The target is a bacterial DUF1232 domain-containing protein.

Target sequence: MNKQHRDFYQSLRTKISDFLKEEDGTASAKYADYLLMAPDMFHLLVRLSIDPDVPQTEKANLALAIAYFISPVDLLPEILVGPIGYLDDVAVATAALNGMINRTGDEIVKKHWAGDKDLLKVIKEVLGVADSMVGSGRWKKIKDMFS

Starting binder: MENLIKDLKKRAGGSPIGKRVQAISDKHERFLKNIKDSEDIFEAVSAFLELYRAVANGASEEVIAAKIDKLDRIINR

The predicted pose of the binder on its target:
Amino acid sequence: MNKQHRDFYQSLRTKISDFLKEEDGTASAKYADYLLMAPDMFHLLVRLSIDPDVPQTEKANLALAIAYFISPVDLLPEILVGPIGYLDDVAVATAALNGMINRTGDEIVKKHWAGDKDLLKVIKEVLGVADSMVGSGRWKKIKDMFS
Amino acid sequence: MENLIKDLKKRAGGSPIGKRVQAISDKHERFLKNIKDSEDIFEAVSAFLELYRAVANGASEEVIAAKIDKLDRIINR
């Protein structure tokens, strides 16, 4: 992982921790477990992006997801403000990883997962709530980005 | 990525700046098919996303042209 991605990873962990300390009782609080997974998901995307066994077409999608995380202004034309932007990052990572798993299987993705929870279970859970978490219109556009 | 490239080309339209966006999008697609270096892929994708956002948000032609030029420099180095 290069310096830019490592520095961003550490910054992301701090920002999400600080955000969750301030969000007791909000809509974002009910997705807090998924927000806490965002740094691990970013780390996974980066590890996959440099693995030579990952197909070229998947590397472009991984780069797209990484770029989305790093740029605080979302890739989509719709304006997303405030704390909901971190939920978009989780949705983007989930869409990218789910698409990759469907096309290439889960072995290479699991090889690089460093999080405490079962990755496939986390992906399934986020897929089940994505409409509510980021909005149905936005979720459709996110899925289309990685198709 | 393929769908995002298609969407940008559709948004670009037929104006002179729009035709430049379409042309650089075609170059970007060819570049991604032929490039193997992961860091070069990331730089190109990041610059493409800046261009995509500029077009989608209705940025000025000057801003769009600057994003085209940035991507072109990465692709052609």

Every structure and outcome here comes from computational prediction, and none has been confirmed by experiment.

Q: With the starting binder as the baseline, what happens if we mutate Leu4 to Phe and Arg11 to Leu, both in helix 1?

A: Predicted binding is greatly reduced, and the binder has no reliable placement. Leu4 rests against target Leu64, where a rigid ring may fit poorly, but Arg11 could matter too, despite having no steady target contact.

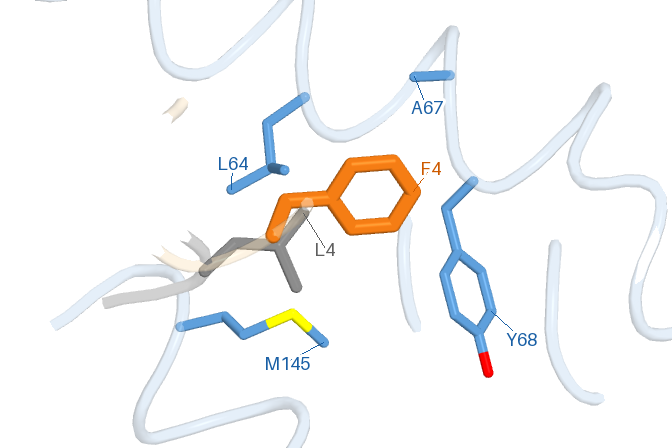
Leu4 to Phe, with the old side chain gray, the new one orange, and target Leu64, Ala67, Tyr68 and Met145 blue. In every panel, a dashed line is a polar contact in that particular model; the description keeps to bonds found in a majority of the models.

Q: What about Glu2 to Lys, Leu32 to Phe and Arg53 to Tyr, one in each helix?

A: This candidate scores below the baseline. Lys2 remains peripheral, and Phe32 settles against target Ala60. Tyr53 meets target Leu76 but gives up arginine's hydrogen bond to target Ser71 and its packing with Val73 and Leu75, possibly a poor trade.

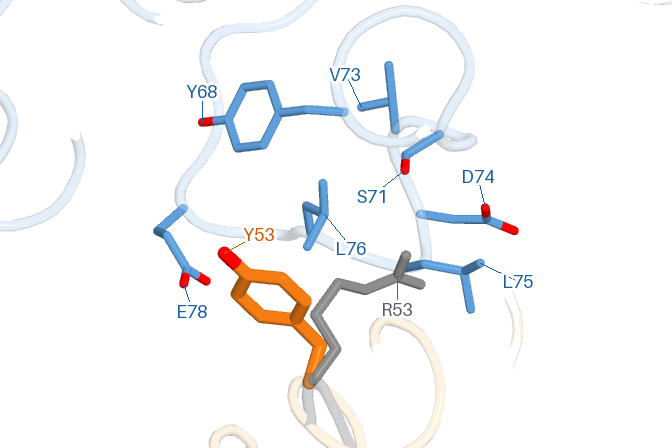
Arg53 to Tyr, near target Ser71, Val73, Leu75 and Leu76.

Q: Suppose we change Arg11 to Trp in helix 1 and Ile41 to Leu in helix 3?

A: The pair is predicted to impair binding severely, leaving the complex uncertain. Ile41 lies against target Lys59 and its shape may matter, although a bulky tryptophan could also be responsible.

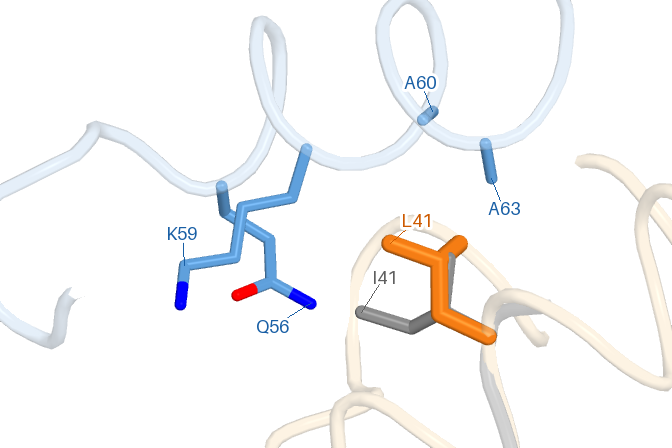
Ile41 to Leu, overlaid on the baseline pose beside target Gln56, Lys59 and Ala60.

Q: How does Leu32 to Gln in helix 2 fare with Ser46 to Leu and Leu49 to Ala in helix 3?

A: It comes out far behind in the prediction, with no dependable pose. Leu32 and Ser46 only graze the target, whereas Leu49 contacts target Leu64 and Leu75, so alanine plausibly leaves a hydrophobic gap.

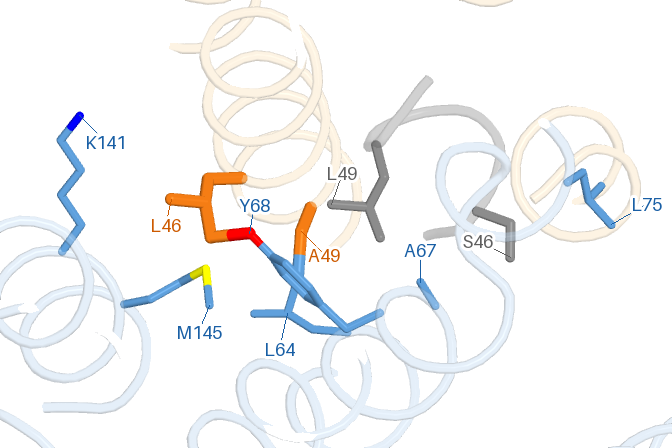
Leu49 to Ala and Ser46 to Leu, near target Leu64, Ala67 and Leu75.

Q: What if Arg11 to Phe accompanies two helix 3 mutations, Val45 to Tyr and Asn57 to Tyr?

A: These are expected to reduce affinity sharply, and no convincing complex emerges. Asn57 only brushes target Pro77, but Val45 sits against target Ala63 and Leu64, where tyrosine may be too bulky.

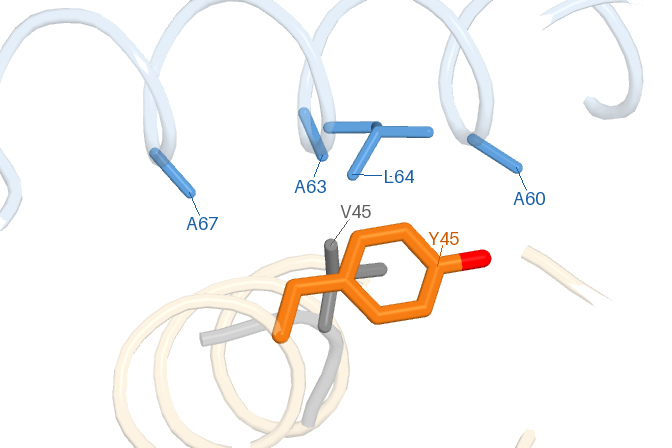
Val45 to Tyr, facing target Ala60, Ala63, Leu64 and Ala67.

Q: And Ile41 to Thr with Ala56 to Leu, toward opposite ends of helix 3?

A: The candidate scores far below the baseline and cannot be placed reliably. Threonine offers less nonpolar surface to the hydrocarbon stem of target Lys59, which may contribute. Ala56 has no steady contact to help us interpret its mutation.

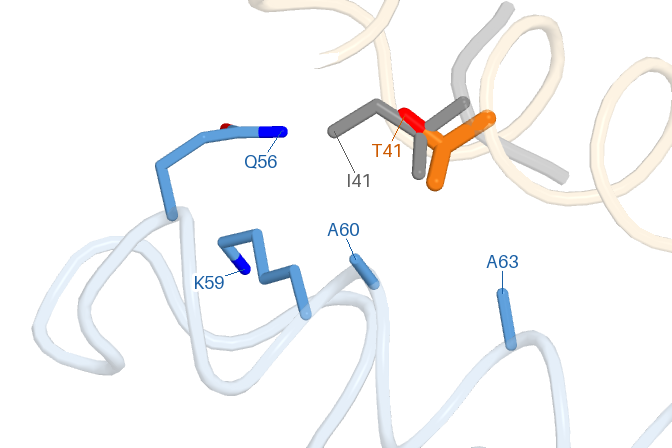
Ile41 to Thr, beside target Gln56, Lys59, Ala60 and Ala63.

Q: What follows from Leu4 to Tyr in helix 1 and Asn57 to Gly in helix 3?

A: Predicted binding is reduced. Tyr4 keeps target Leu64 and adds Met145, but Gly57 no longer brushes target Pro77, and binder Leu49 loses target Leu75. Glycine may also loosen the helix.

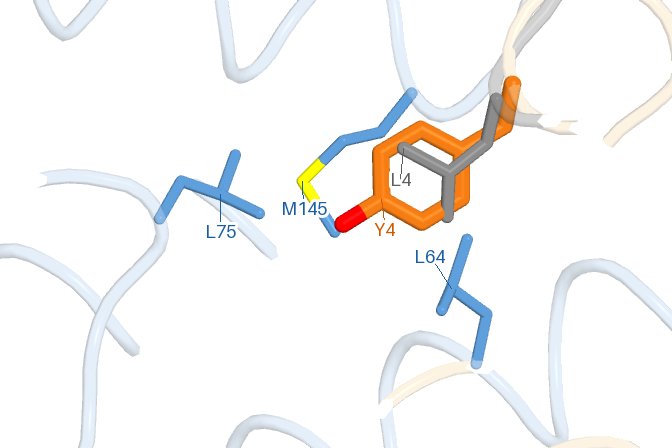
Leu4 to Tyr, near target Leu64, Leu75 and Met145.

Q: What do we expect of Leu32 to Asp in helix 2 and Glu39 to Asp in helix 3?

A: They are predicted to impair binding greatly, and the pose becomes uncertain. Leu32 skims target Gln56 and Ala60, and Glu39 skims target Asn2. Such light contacts explain little, though aspartate's low helix propensity could play a part.

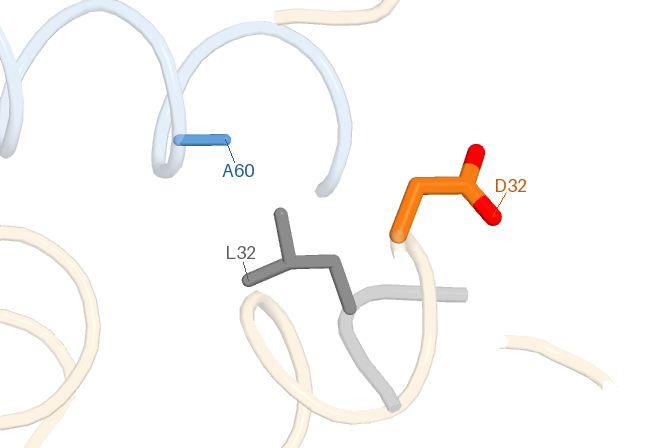
Leu32 to Asp, overlaid on the baseline pose beside target Ala60.

Q: How about Leu4 to Met in helix 1, with Ile35 to Glu in the loop before helix 3?

A: This pair is predicted to improve binding and enters the baseline. Met4 reaches target Met145 as well as Leu64, perhaps because a flexible nonpolar chain adapts to both. Glu35 keeps the backbone hydrogen bond to target Gln56. Elsewhere, binder Leu32 gains one to that glutamine and binder Met1 meets target Ala60. Neither mutation can be credited alone.

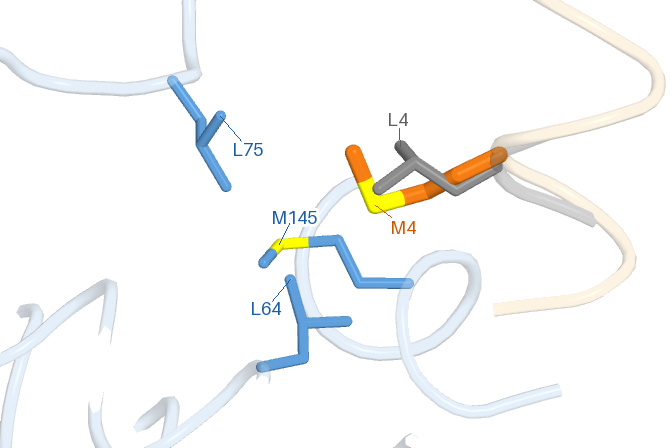
Leu4 to Met, near target Leu64, Leu75 and Met145.

Q: What happens with Glu2 to Gln in helix 1 and Tyr52 to Pro in helix 3?

A: The candidate comes out far behind in the prediction. Position 2 still grazes target Ser147, and position 52 has no steady contact in either design. Proline probably distorts the helix, and binder Leu32 loses its hydrogen bond to target Gln56.

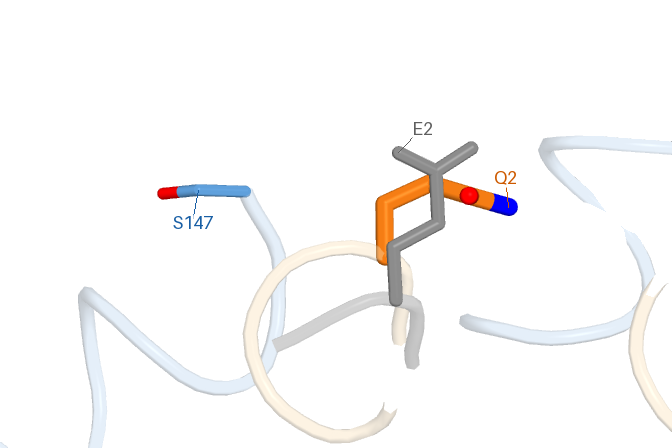
Glu2 to Gln, beside target Ser147.

Q: Suppose we mutate neighbors in helix 3, Ile41 to Ser and Phe42 to Met?

A: Predicted binding is much reduced, with no trustworthy placement. Ile41 contacts target Lys59, and Phe42 covers target Ala63, Ile66 and Ala67. Shrinking both may remove too much nonpolar surface.

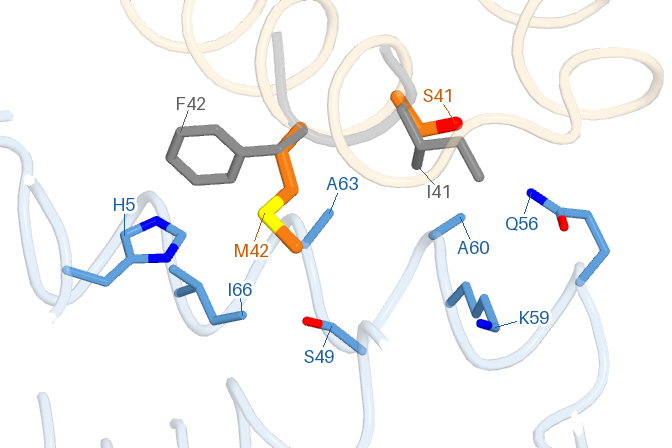
Ile41 to Ser and Phe42 to Met, near target Lys59, Ala63 and Ile66.

Q: Along the same helix, what of Asp40 to Glu, Phe42 to Leu and Arg53 to Ala?

A: Together they are expected to enhance affinity, and all three are carried forward. Leu42 retains target Ala63, Ile66 and Ala67, suggesting that this patch needs no aromatic ring. Position 53 exchanges target Val73 for Leu75, a suitable partner for alanine's methyl group. Position 40 makes no steady contact before or after.

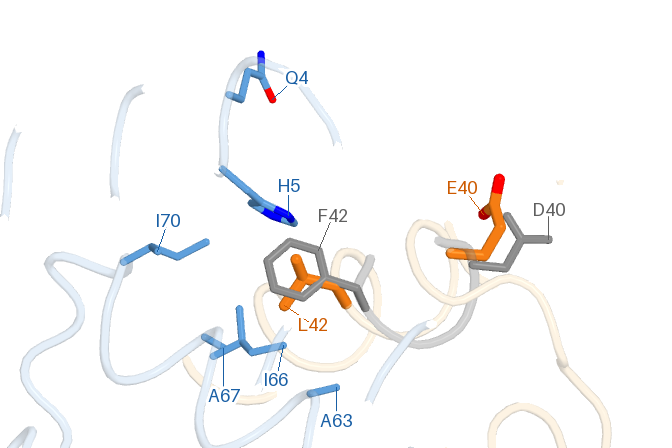
Phe42 to Leu and Asp40 to Glu, near target His5, Ala63, Ile66 and Ala67.

Q: Staying in helix 3, what if we combine Ser38 to Ile, Leu49 to Glu and Ala53 to Asp?

A: The trio scores far below the baseline, and its position on the target is unresolved. Ser38 only brushes target Ser49 and Ile50. Leu49, however, lies against target Leu64, Ala67 and Leu75, and binder Ala53 shares that last partner. Burying two carboxylates on this nonpolar surface would probably be costly.

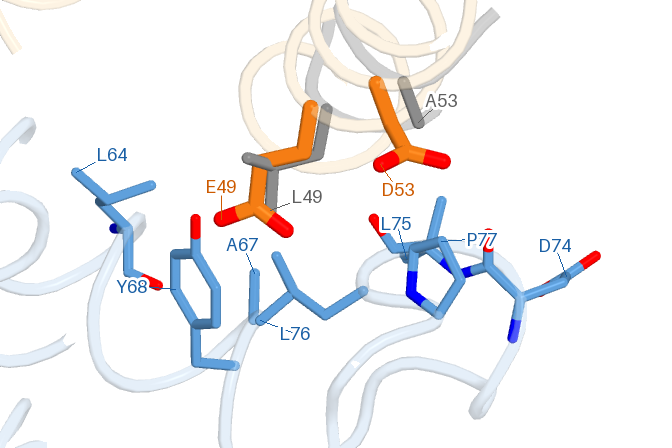
Leu49 to Glu and Ala53 to Asp, near target Leu64, Ala67, Asp74 and Leu75.

Q: How does Lys36 to His in the loop fare with Leu49 to Phe in helix 3?

A: This candidate scores above the baseline and replaces it. Phe49 keeps target Leu64 and Ala67 and trades Leu75 for Tyr68, Leu76 and Pro77, so the ring may cover this hydrophobic surface more fully. Binder His36 and Asn34 take over from Glu35 in making backbone hydrogen bonds to target Gln56. Binder Met1 leaves target Ala60 and hydrogen bonds to target Ser147, binder Glu39 loses its hydrogen bond to target Asn2, and binder Arg11 approaches the like-charged target Lys141. Either mutation could account for the net gain.

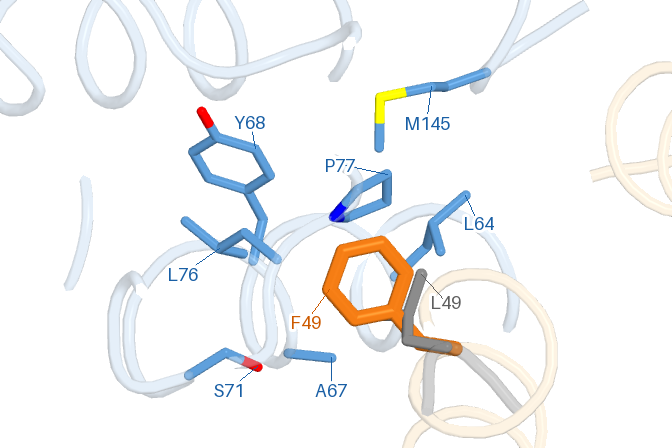
Leu49 to Phe, near target Leu64, Ala67, Tyr68, Leu76 and Pro77.

Q: What comes of Leu42 to Lys and Ala56 to Lys, both in helix 3?

A: They are expected to reduce affinity greatly. Leu42 packs against target Ala63, which Lys42 merely grazes. Lys56 forms a salt bridge with target Glu78 but also sits near the positive target Lys141. Binder Ala53 and Asn57 gain contacts with target Leu75, while binder Ser38 loses target Ile50 and binder Phe49 and Tyr52 lose target Pro77. Lost packing and charge repulsion may outweigh the gains.

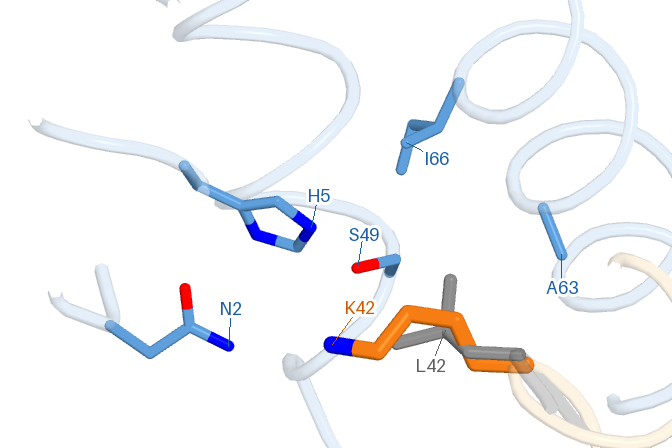
Leu42 to Lys, near target Asn2, His5, Ala63 and Ile66.

Q: And Leu42 to Met with Ser46 to Ala, one helical turn apart?

A: Predicted binding is essentially unchanged, so the baseline stays. Met42 keeps target Ala63 and adds Ile66, while position 46 still only skims target Ala67. Methionine seems acceptable here, which hints that serine was the problem when Ile41 to Ser accompanied Phe42 to Met.

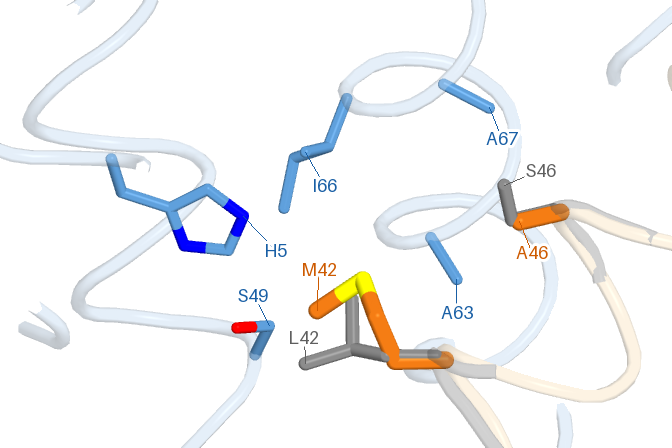
Leu42 to Met and Ser46 to Ala, near target Ala63, Ile66 and Ala67.

Q: What about Glu35 to Leu in the loop and Glu39 to Leu in helix 3?

A: This candidate comes out far behind in the prediction, without a credible pose. In the baseline, Glu35 only brushes target Gln56 and Glu39 has no steady partner, so the contacts do not explain the drop.

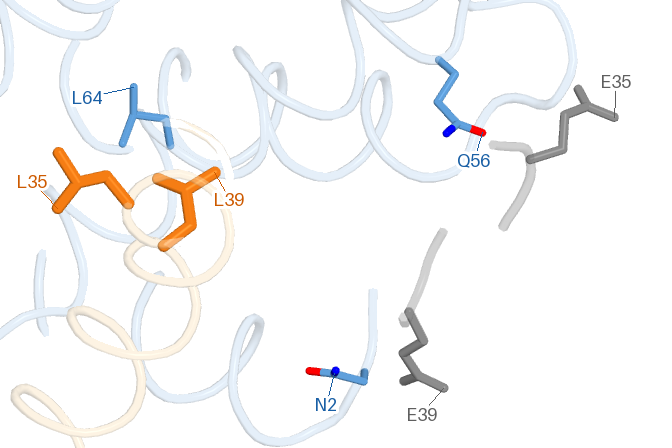
Glu39 to Leu and Glu35 to Leu, overlaid on the baseline pose with target Asn2, Gln56 and Leu64.

The best design overall carries Leu4 to Met, Ile35 to Glu, Lys36 to His, Asp40 to Glu, Phe42 to Leu, Leu49 to Phe and Arg53 to Ala. It scores far above the starting binder, and its interface is predicted with confidence.

Final binder: MENMIKDLKKRAGGSPIGKRVQAISDKHERFLKNEHDSEEILEAVSAFFELYAAVANGASEEVIAAKIDKLDRIINR

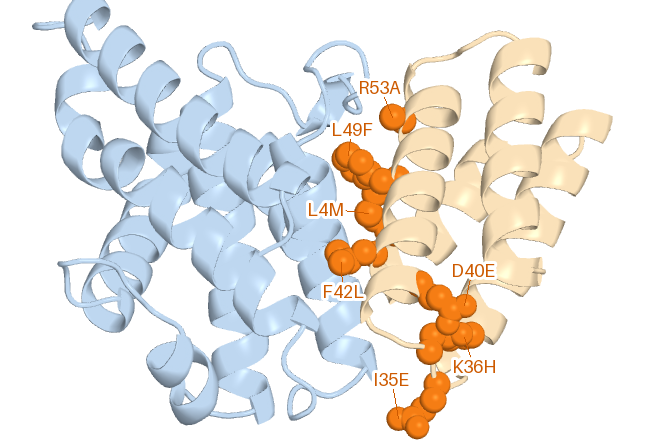
The whole final complex, with the target pale blue, the binder pale orange and the side chains that differ from the start as orange spheres.

For this target, the predictions favor a nonpolar face on binder helix 3. That means isoleucine at 41 against target Gln56, Lys59 and Ala60, leucine or methionine at 42 against target Ala63, and a compact valine at 45 against target Ala60, Ala63 and Leu64. Farther along, phenylalanine at 49 spans target Leu64, Ala67, Tyr68, Leu76 and Pro77, with a small alanine at 53 beside it. In helix 1, a flexible methionine at 4 also meets target Leu64. Backbone hydrogen bonds complete the interface, from binder positions 32, 34 and 36 to target Gln56 and from the binder's first three residues to the target's C-terminal end.

Because every candidate combines mutations, the lessons for single positions remain inferences. With that caution, the predictions favor avoiding charges at binder positions 42 and 49, aspartate at 53, small or polar replacements at 41 and 49, polar residues at 32, aromatic rings at 4 and 45, and proline within helix 3.